Fitting an antibody to a DUF1883 protein

The site on this DUF1883 domain-containing protein from Gammaproteobacteria poses a mixed chemical problem. Greasy isoleucines lie among histidines, serines and charged residues, so an antibody Fv has to cover hydrocarbon without burying polar groups that lack a partner. Every structure and outcome here is computed, and none comes from an experiment.

Target: MKFTHYDLGILIKNQVVEVSLSGNAANVYLMESRHFQEYKKARKRFGIGGLMMHTPVRLIVPHSGHWLVTLDFGGFIGKVDSNVKVYPANTSIEL

Starting antibody: VH: DVQLQESGPSLVKPSQTLSLTCSVTGDSIDIRVWSWIRKFPGNRLEYMGYVSEDGYTYYNPSLKSRISITRDTSKNQYYLDLNSVTTEDTATYYCANIDFDYWGQGTLVTVSA VL: DIVLTQSPATLSVTPGNSVSLSCRASQSVYNQLHWYQQKSHESPRLLIKFASESVSGIPSRFSGSGSGTDFTLSINSVETEDFGMYFCQQLLKLPFTFGGGTKLEIK

Structure prediction before any mutation:
């Protein structure tokens, strides 16, 4: 199964990860680095997210640590252009 | 409840390596990011770097390539090595988590001939 | 590196009076600023996180305000146990940096 990922490095609790999609809906997850290995191996999606049809999607970092964003189509054929931005903690999510 | 305790020598000679241990209880070190900070005489604090829960490191460029931060998850400890020390490295060294809400008590290391 | 300038360097106060401590950043750090108290021979104690958020176990007489480049720690009705050093810290960019501190001492 094809996937796209963004290694965001160390993020601090309450930082905001904004994911923008253009194209098909996709499974979008913010996951810890330790869970990314299970995702690569067995496509286990431990983290915050789900199937996203509307963008931008804003995901809040629940605790400090090493985080990634993953995007996939669950084994289905699809196309998506994606962009990820990270905002400081307690940033307004309006606009 | 999380507790951190620094340990290591209190006196190091110039040109040697300063080696410190931070022992963590009440939490597993492989689920958090852990830091080293030092406080110089005169109350100047310096962030030295971190080791992440998956072993990824950051080092303050001011320390160039003299610094190494490692860990041993089986002992629930992480370590600071600072190579080629001078008297300018005399400071109180602290371990802390990345959110800075847990600090060790600090250990004074004097670098002197 | 982001430079934090604390003022005044020393603040003398009679217990019962209120004080404000200043921290100024060389560039905007949004609300990514913490305040600490440090007494002699102790580790830093987190007082305020993210400019204005309270910390569990810290007396309500401590409060923080500001954003961007100008930050204030306020201590309402200073008590004798409050004397010591106070530091600000920015957490926007690595390396995280600290201010030079304000010494709060009895008048």
């Amino acid at each position: 199964m094809k996937f796209t990922h963004y290694d965001l490095g160390i993020l601090i609790k309450n930082q905001v990860v904004e994911v923008s999609l253009s194209g098909n809906a996709a499974n979008v997850y913010l996951m810890e680095s330790r869970h990314f290995q299970e995702y690569k191996k067995a496509r286990k999606r431990f983290g915050i997210g789900g199937l996203m049809m509307h963008t931008p999607v804003r995901l809040i970092v629940p605790h400090s640590g090493h985080w990634l964003v993953t995007l996939d189509f669950g084994g289905f054929i699809g196309k998506v252009d994606s962009n990820v931005k990270v905002y400081p903690a307690n940033t307004s999510i309006e606009l | 409840d999380v507790q951190l305790q620094e340990s290591g020598p209190s006196l190091v000679k110039p040109s040697q390596t300063l080696s410190l241990t931070c022992s963590v209880t009440g939490d597993s070190i492989d689920i958090r990011v852990w830091s080293w900070i030092r406080k110089f005489p005169g109350n100047r604090l310096e962030y030295m770097g971190y080791v992440s829960e998956d072993g990824y490191t950051y080092y303050n460029p001011s320390l160039k390539s003299r610094i190494s931060i490692t860990r041993d998850t089986s002992k629930n400890q992480y370590y600071l090595d600072l190579n080629s020390v001078t008297t300018e490295d005399t400071a109180t060294y602290y371990c802390a988590n990345i959110d800075f809400d847990y600090w060790g008590q600090g250990t004074l290391v004097t670098v002197s001939a | 590196d982001i430079v934090l300038t604390q003022s005044p360097a020393t603040l003398s106060v009679t217990p019962g009076n209120s004080v404000s401590l200043s921290c100024r950043a060389s560039q905007s750090v949004y609300n990514q600023l913490h305040w600490y108290q440090q007494k002699s021979h102790e580790s830093p104690r987190l007082l305020i996180k993210f400019a204005s958020e309270s910390v569990s176990g810290i007396p309500s007489r401590f409060s923080g305000s500001g954003s961007g480049t100008d930050f204030t720690l306020s201590i309402n009705s200073v008590e004798t146990e409050d004397f010591g050093m106070y530091f600000c810290q920015q957490l926007l960019k690595l390396p995280f940096t600290f201010g030079g501190g304000t010494k709060l001492e009895i008048k």

Numbering runs sequentially along each chain. At the start, the heavy chain meets the target around Ile10, Ile12 and Ser64 to His66, while the light chain meets target Pro88 to Asn90. Each mutant is built on and compared with the template, the best design so far.

1. Bearing heavy Ile29Glu, the antibody is predicted to bind much more strongly. Neither side chain at this CDR-H1 position touches the target steadily. However, heavy Arg32 gains a salt bridge with target Glu32, despite nearing the like-charged target Arg34, and heavy Glu53 lets go of target Gly65 and His66. The benefit is probably indirect, perhaps through a resettled loop. This mutant becomes the template.

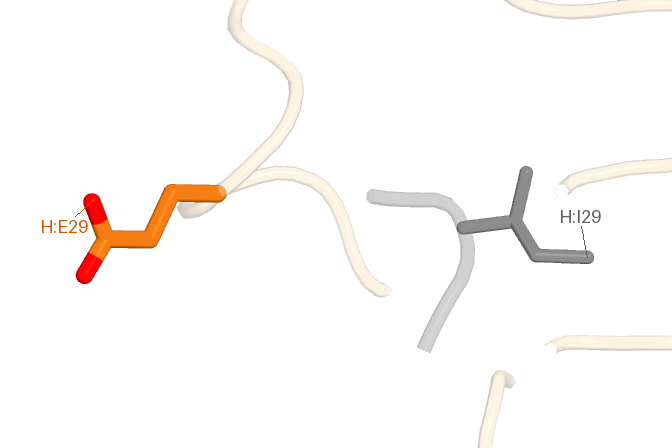
Heavy Ile29Glu, with the old binder laid onto the new pose and no target residue near enough to draw; close-ups show old side chains gray, new ones orange and target residues blue. Here and below, any dashes link polar atoms that lie close in one sampled model; only those that persist from model to model count as bonds in the text.

2. Against the template, heavy Val33His sharply lowers predicted affinity. The CDR-H1 valine rests against target Ile10, whereas the histidine mutant cannot be placed reliably. A larger, polar ring may not fit this greasy spot.

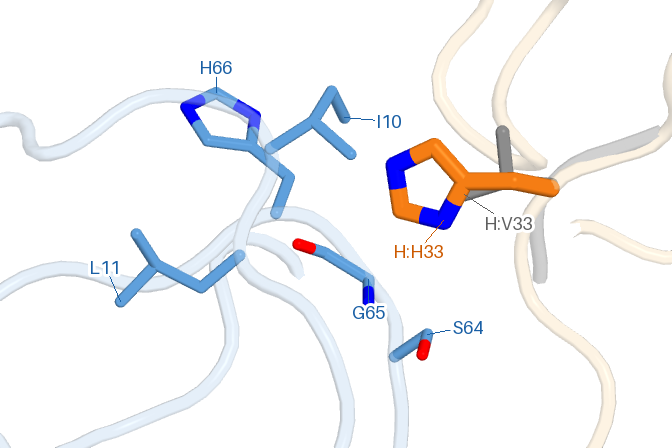
Heavy Val33His laid onto the earlier pose, with target Ile10, Leu11, Ser64, Gly65 and His66.

3. Between the template and heavy Tyr56Ser, neither is clearly the better predicted binder. The CDR-H2 tyrosine lies against target Ile10 and His66, while serine only hydrogen-bonds to His66. The new bond may offset the lost packing. The template keeps tyrosine.

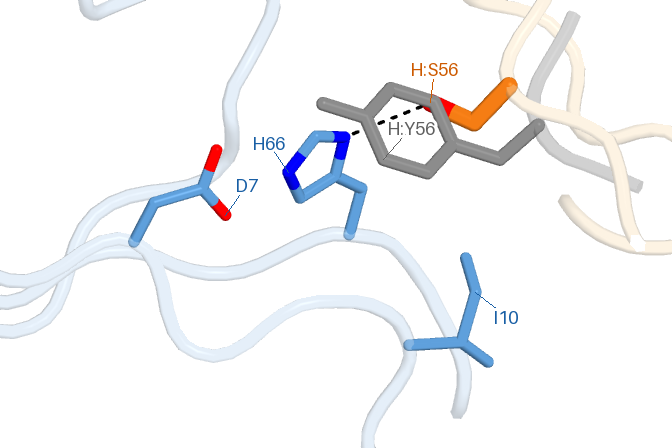
Heavy Tyr56Ser with target Asp7, Ile10 and His66.

4. Heavy Tyr50Ile makes the antibody bind worse in the model. Isoleucine still reaches target Ile10 from CDR-H2, but heavy Arg32 loses packing with target Glu32 and Gly65, and heavy Ile98 leaves target Ile12. The broad ring seems to help seat the other loops, and it stays.

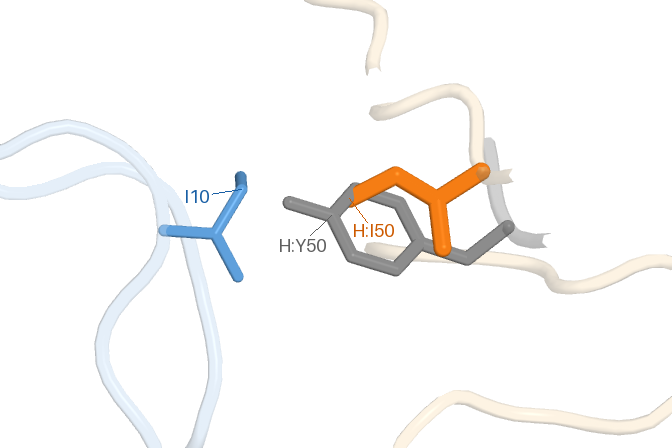
Heavy Tyr50Ile with target Ile10.

5. With heavy Arg32His, the antibody is expected to bind less strongly. Arginine lies along target Glu32, His63 and Gly65 and forms the salt bridge with Glu32. Histidine, shorter and mostly neutral, keeps only His63. Reach and charge apparently outweigh any repulsion from target Arg34, so arginine remains.

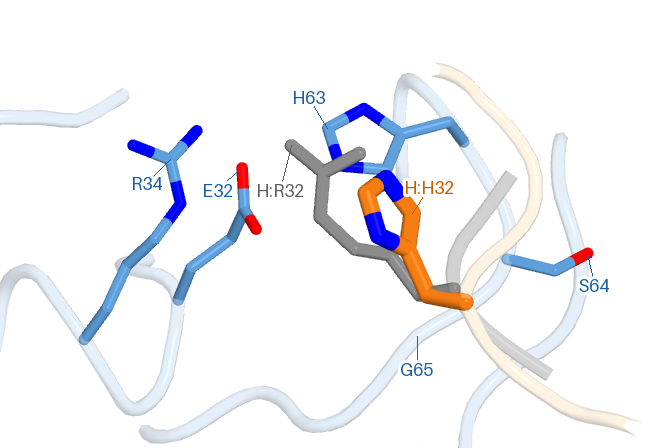
Heavy Arg32His with target Glu32, Arg34, His63, Ser64 and Gly65.

6. Light Leu92Ile leaves predicted affinity about level with the template. The CDR-L3 leucine only grazes target Pro88. Isoleucine sits more firmly against it, but heavy Tyr56 loses touch with target His66. The exchange brings no clear gain and is not kept.

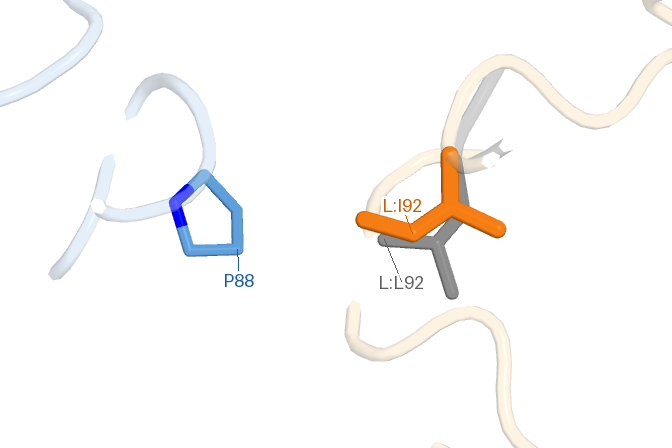
Light Leu92Ile with target Pro88.

7. Of the template and the mutant heavy Tyr56Asn + heavy Ile98Val + light Leu92Phe, the template is by far the better predicted binder. Asparagine keeps target His66 but gives up Ile10, valine still meets target Ile12, and phenylalanine finds no lasting contact. Heavy Arg32 also loses target Gly65, and light Phe50 loses target Asn90. The blame cannot be assigned to any one mutation.

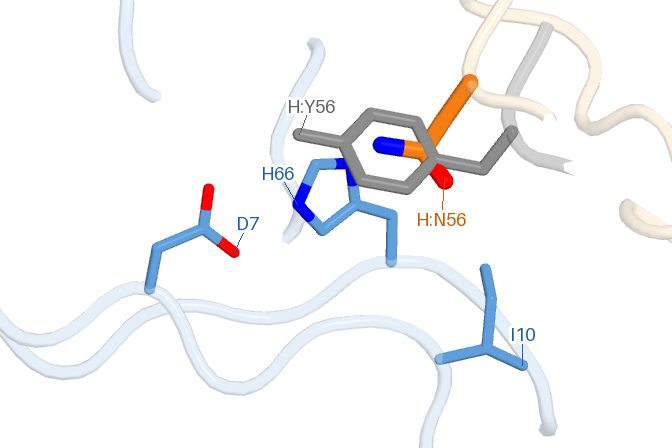
Heavy Tyr56Asn with target Asp7, Ile10 and His66.

8. Heavy Asp54Gly makes modelled binding much worse. The CDR-H2 aspartate hydrogen-bonds to target Ser33 and His66, whereas glycine offers just a backbone bond to target Gln37. The pose shifts: heavy Tyr50 and Ser52 pick up target His66 and Ser33, but contacts with target Ile10, Ile12 and Gly65 drop away. A small polar side chain here seems to hold the loop in register, and the template is unchanged.

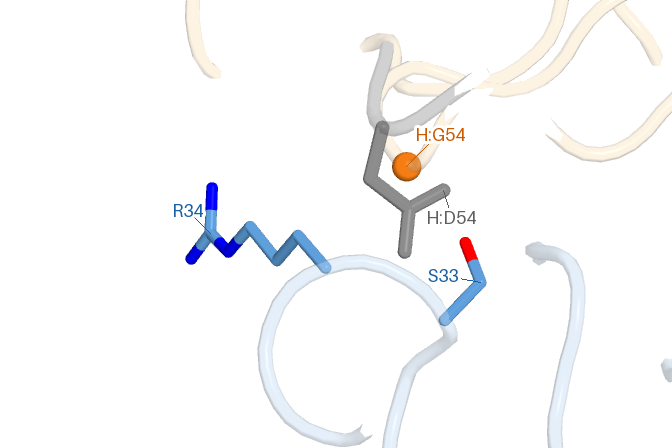
Heavy Asp54Gly, with the old binder laid onto the new pose, beside target Ser33 and Arg34.

9. Carrying heavy Ser52Ala, the antibody is predicted to bind more strongly. Both residues merely brush target Ile10 from CDR-H2, so the contacts do not explain the gain. Removing a hydroxyl beside a greasy surface may make burial cheaper. The mutation joins the template.

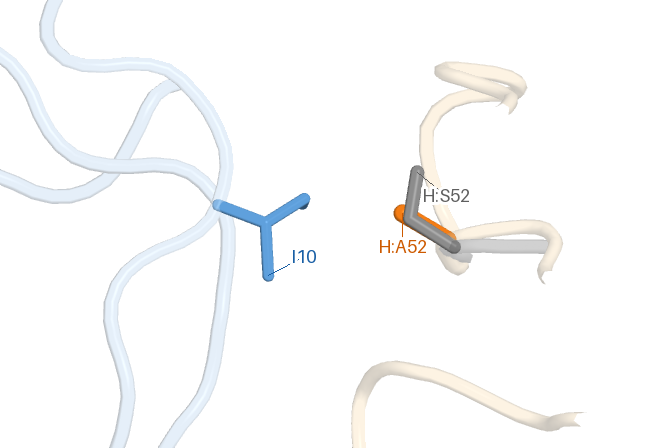
Heavy Ser52Ala with target Ile10.

10. Relative to the template, heavy Asp54Ser + heavy Ile98Phe + light Tyr30Val greatly lowers computed affinity. Serine keeps the bond to target His66 but not to Ser33. Phenylalanine spreads from target Ile12 onto Ile10 and Ser64, while valine gives up the tyrosine's hold on target Ile93 and only skims Thr91. Heavy Glu53 also comes near the like-charged target Glu32. Any of these changes could contribute, and the set is dropped.

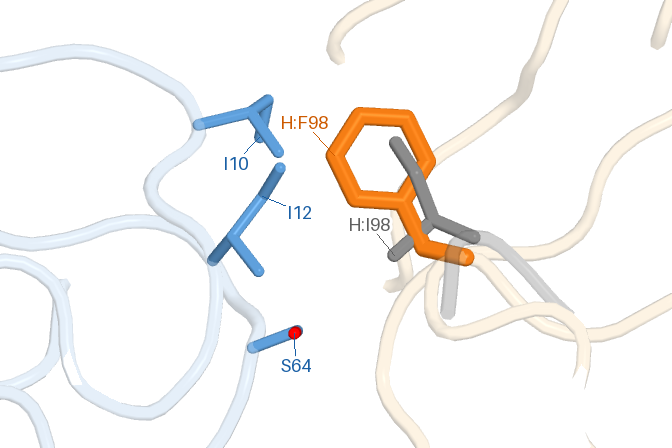
Heavy Ile98Phe with target Ile10, Ile12 and Ser64.

11. Between the template and heavy Tyr56Ser + heavy Ile98Leu + light Leu92Ile, the prediction heavily favors the template. The original residues touch target Gly9, Ile10, His66, Ile12 and, lightly, Pro88, but the mutant yields no trustworthy complex. Heavy Tyr56Ser and light Leu92Ile are each neutral alone on an earlier template. That casts suspicion on heavy Ile98Leu, though the combination could be responsible.

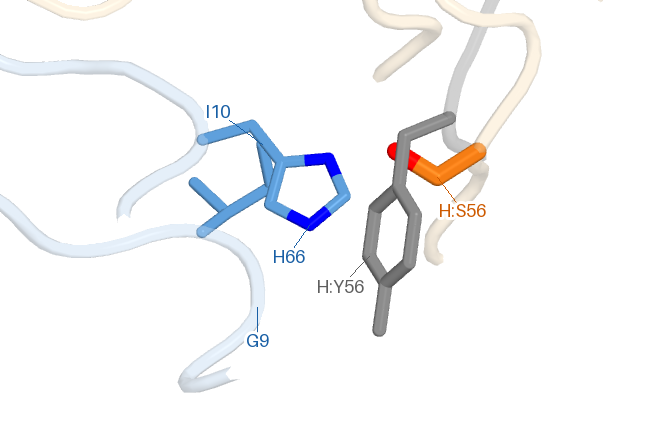
Heavy Tyr56Ser with target Gly9, Ile10 and His66.

12. Heavy Glu53Asp + heavy Asp54Ser + heavy Tyr56Met makes the antibody a better predicted binder. Position 53 has no steady contact before or after. Serine keeps the hydrogen bond to target His66 while losing Ser33, and flexible methionine covers target Gly9, Ile10 and His66 as tyrosine does. Heavy Val33 now also reaches target Gly65. The credit belongs to the set, which enters the template and shows that position 54 need not be charged.

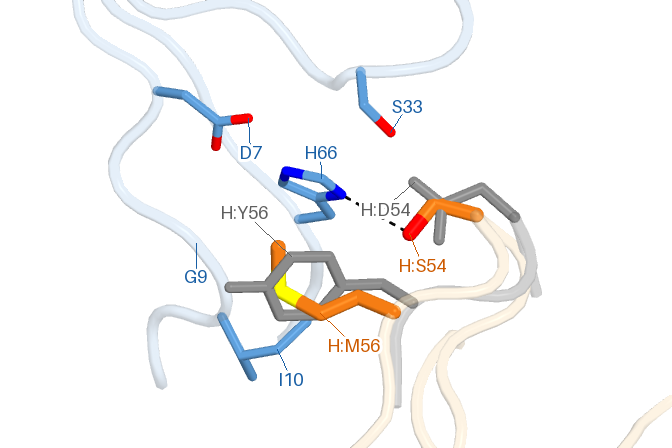
Heavy Tyr56Met and Asp54Ser with target Asp7, Gly9, Ile10, Ser33 and His66.

13. Bearing heavy Asp30Pro, the antibody binds with about the same predicted strength. Both CDR-H1 residues lean on target His63, and the proline mutant adds a backbone hydrogen bond to it. An extra bond does not guarantee a gain, and aspartate stays.

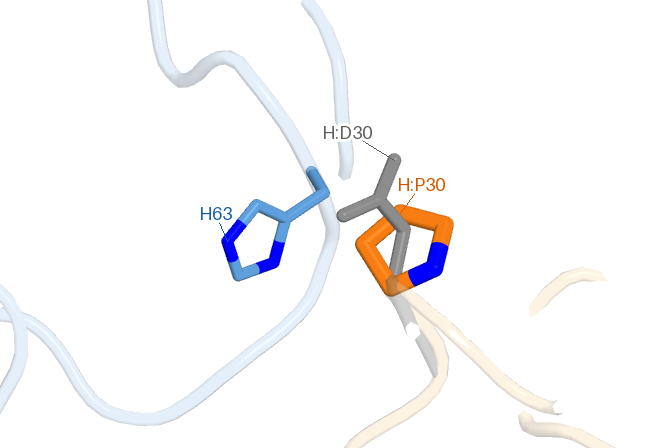
Heavy Asp30Pro with target His63.

14. With the template as baseline, heavy Ile98Thr steeply lowers expected affinity. The CDR-H3 isoleucine nestles against target Ile12, and with threonine the model finds no dependable arrangement. Threonine is branched too, but smaller and polar, which likely spoils a close hydrophobic fit. Isoleucine is retained.

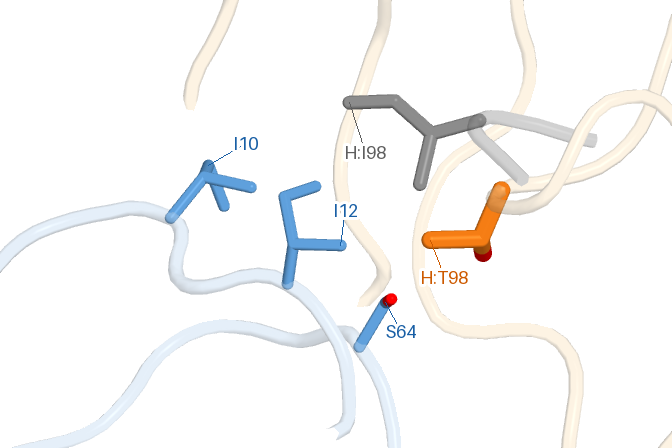
Heavy Ile98Thr laid onto the earlier pose, with target Ile10, Ile12 and Ser64.

15. Of the template and heavy Ser54Tyr, the template is predicted to bind far better. Serine touches and hydrogen-bonds to target His66, whereas the tyrosine mutant has no convincing placement. Tyrosine also carries a hydroxyl, but on a ring that is probably too bulky here.

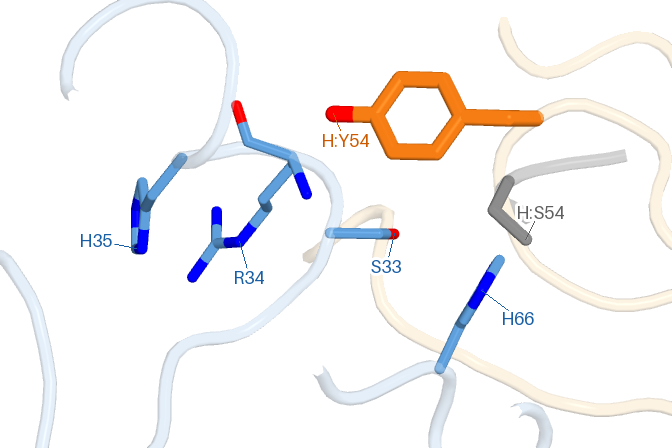
Heavy Ser54Tyr laid onto the earlier pose, with target Ser33, Arg34, His35 and His66.

The best design overall is mutant 12, which carries heavy Ile29Glu + Ser52Ala + Glu53Asp + Asp54Ser + Tyr56Met and the original light chain. Its interface is modelled with confidence, and it is predicted to bind far better than the starting antibody.

Final antibody: VH: DVQLQESGPSLVKPSQTLSLTCSVTGDSEDIRVWSWIRKFPGNRLEYMGYVADSGMTYYNPSLKSRISITRDTSKNQYYLDLNSVTTEDTATYYCANIDFDYWGQGTLVTVSA VL: DIVLTQSPATLSVTPGNSVSLSCRASQSVYNQLHWYQQKSHESPRLLIKFASESVSGIPSRFSGSGSGTDFTLSINSVETEDFGMYFCQQLLKLPFTFGGGTKLEIK

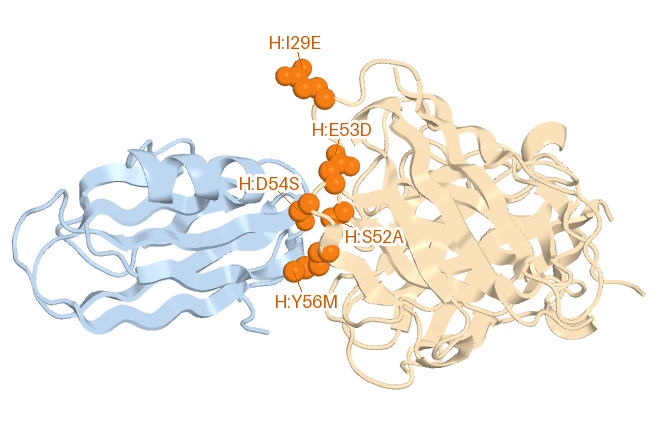
The final complex, with the target pale blue, the antibody pale orange and side chains that differ from the start as orange spheres.

The predictions favor a close hydrophobic fit over target Ile10 and Ile12, supplied by heavy Val33, Tyr50 and Ile98, with alanine preferred to serine at heavy 52. Around that patch they favor the long, positive heavy Arg32 for target Glu32, and a small hydrogen-bonding residue, serine or aspartate, at heavy 54 for target His66. Glutamate at heavy 29 helps without touching the target, while heavy 30, heavy 56 and light 92 accept some variation.

The final model also bonds heavy Asp99 to target Ser64 and holds the target stretch from Pro88 to Ile93 with light Tyr30, Asn31, Gln32, Phe50 and Glu53, though none of these is mutated alone. The predictions argue against histidine at heavy 32 or 33, isoleucine in place of the ring at heavy 50, and either glycine or a bulky ring at heavy 54. Heavy Ile98 looks best left alone: threonine there is very costly, and every combination that replaces it also fares much worse.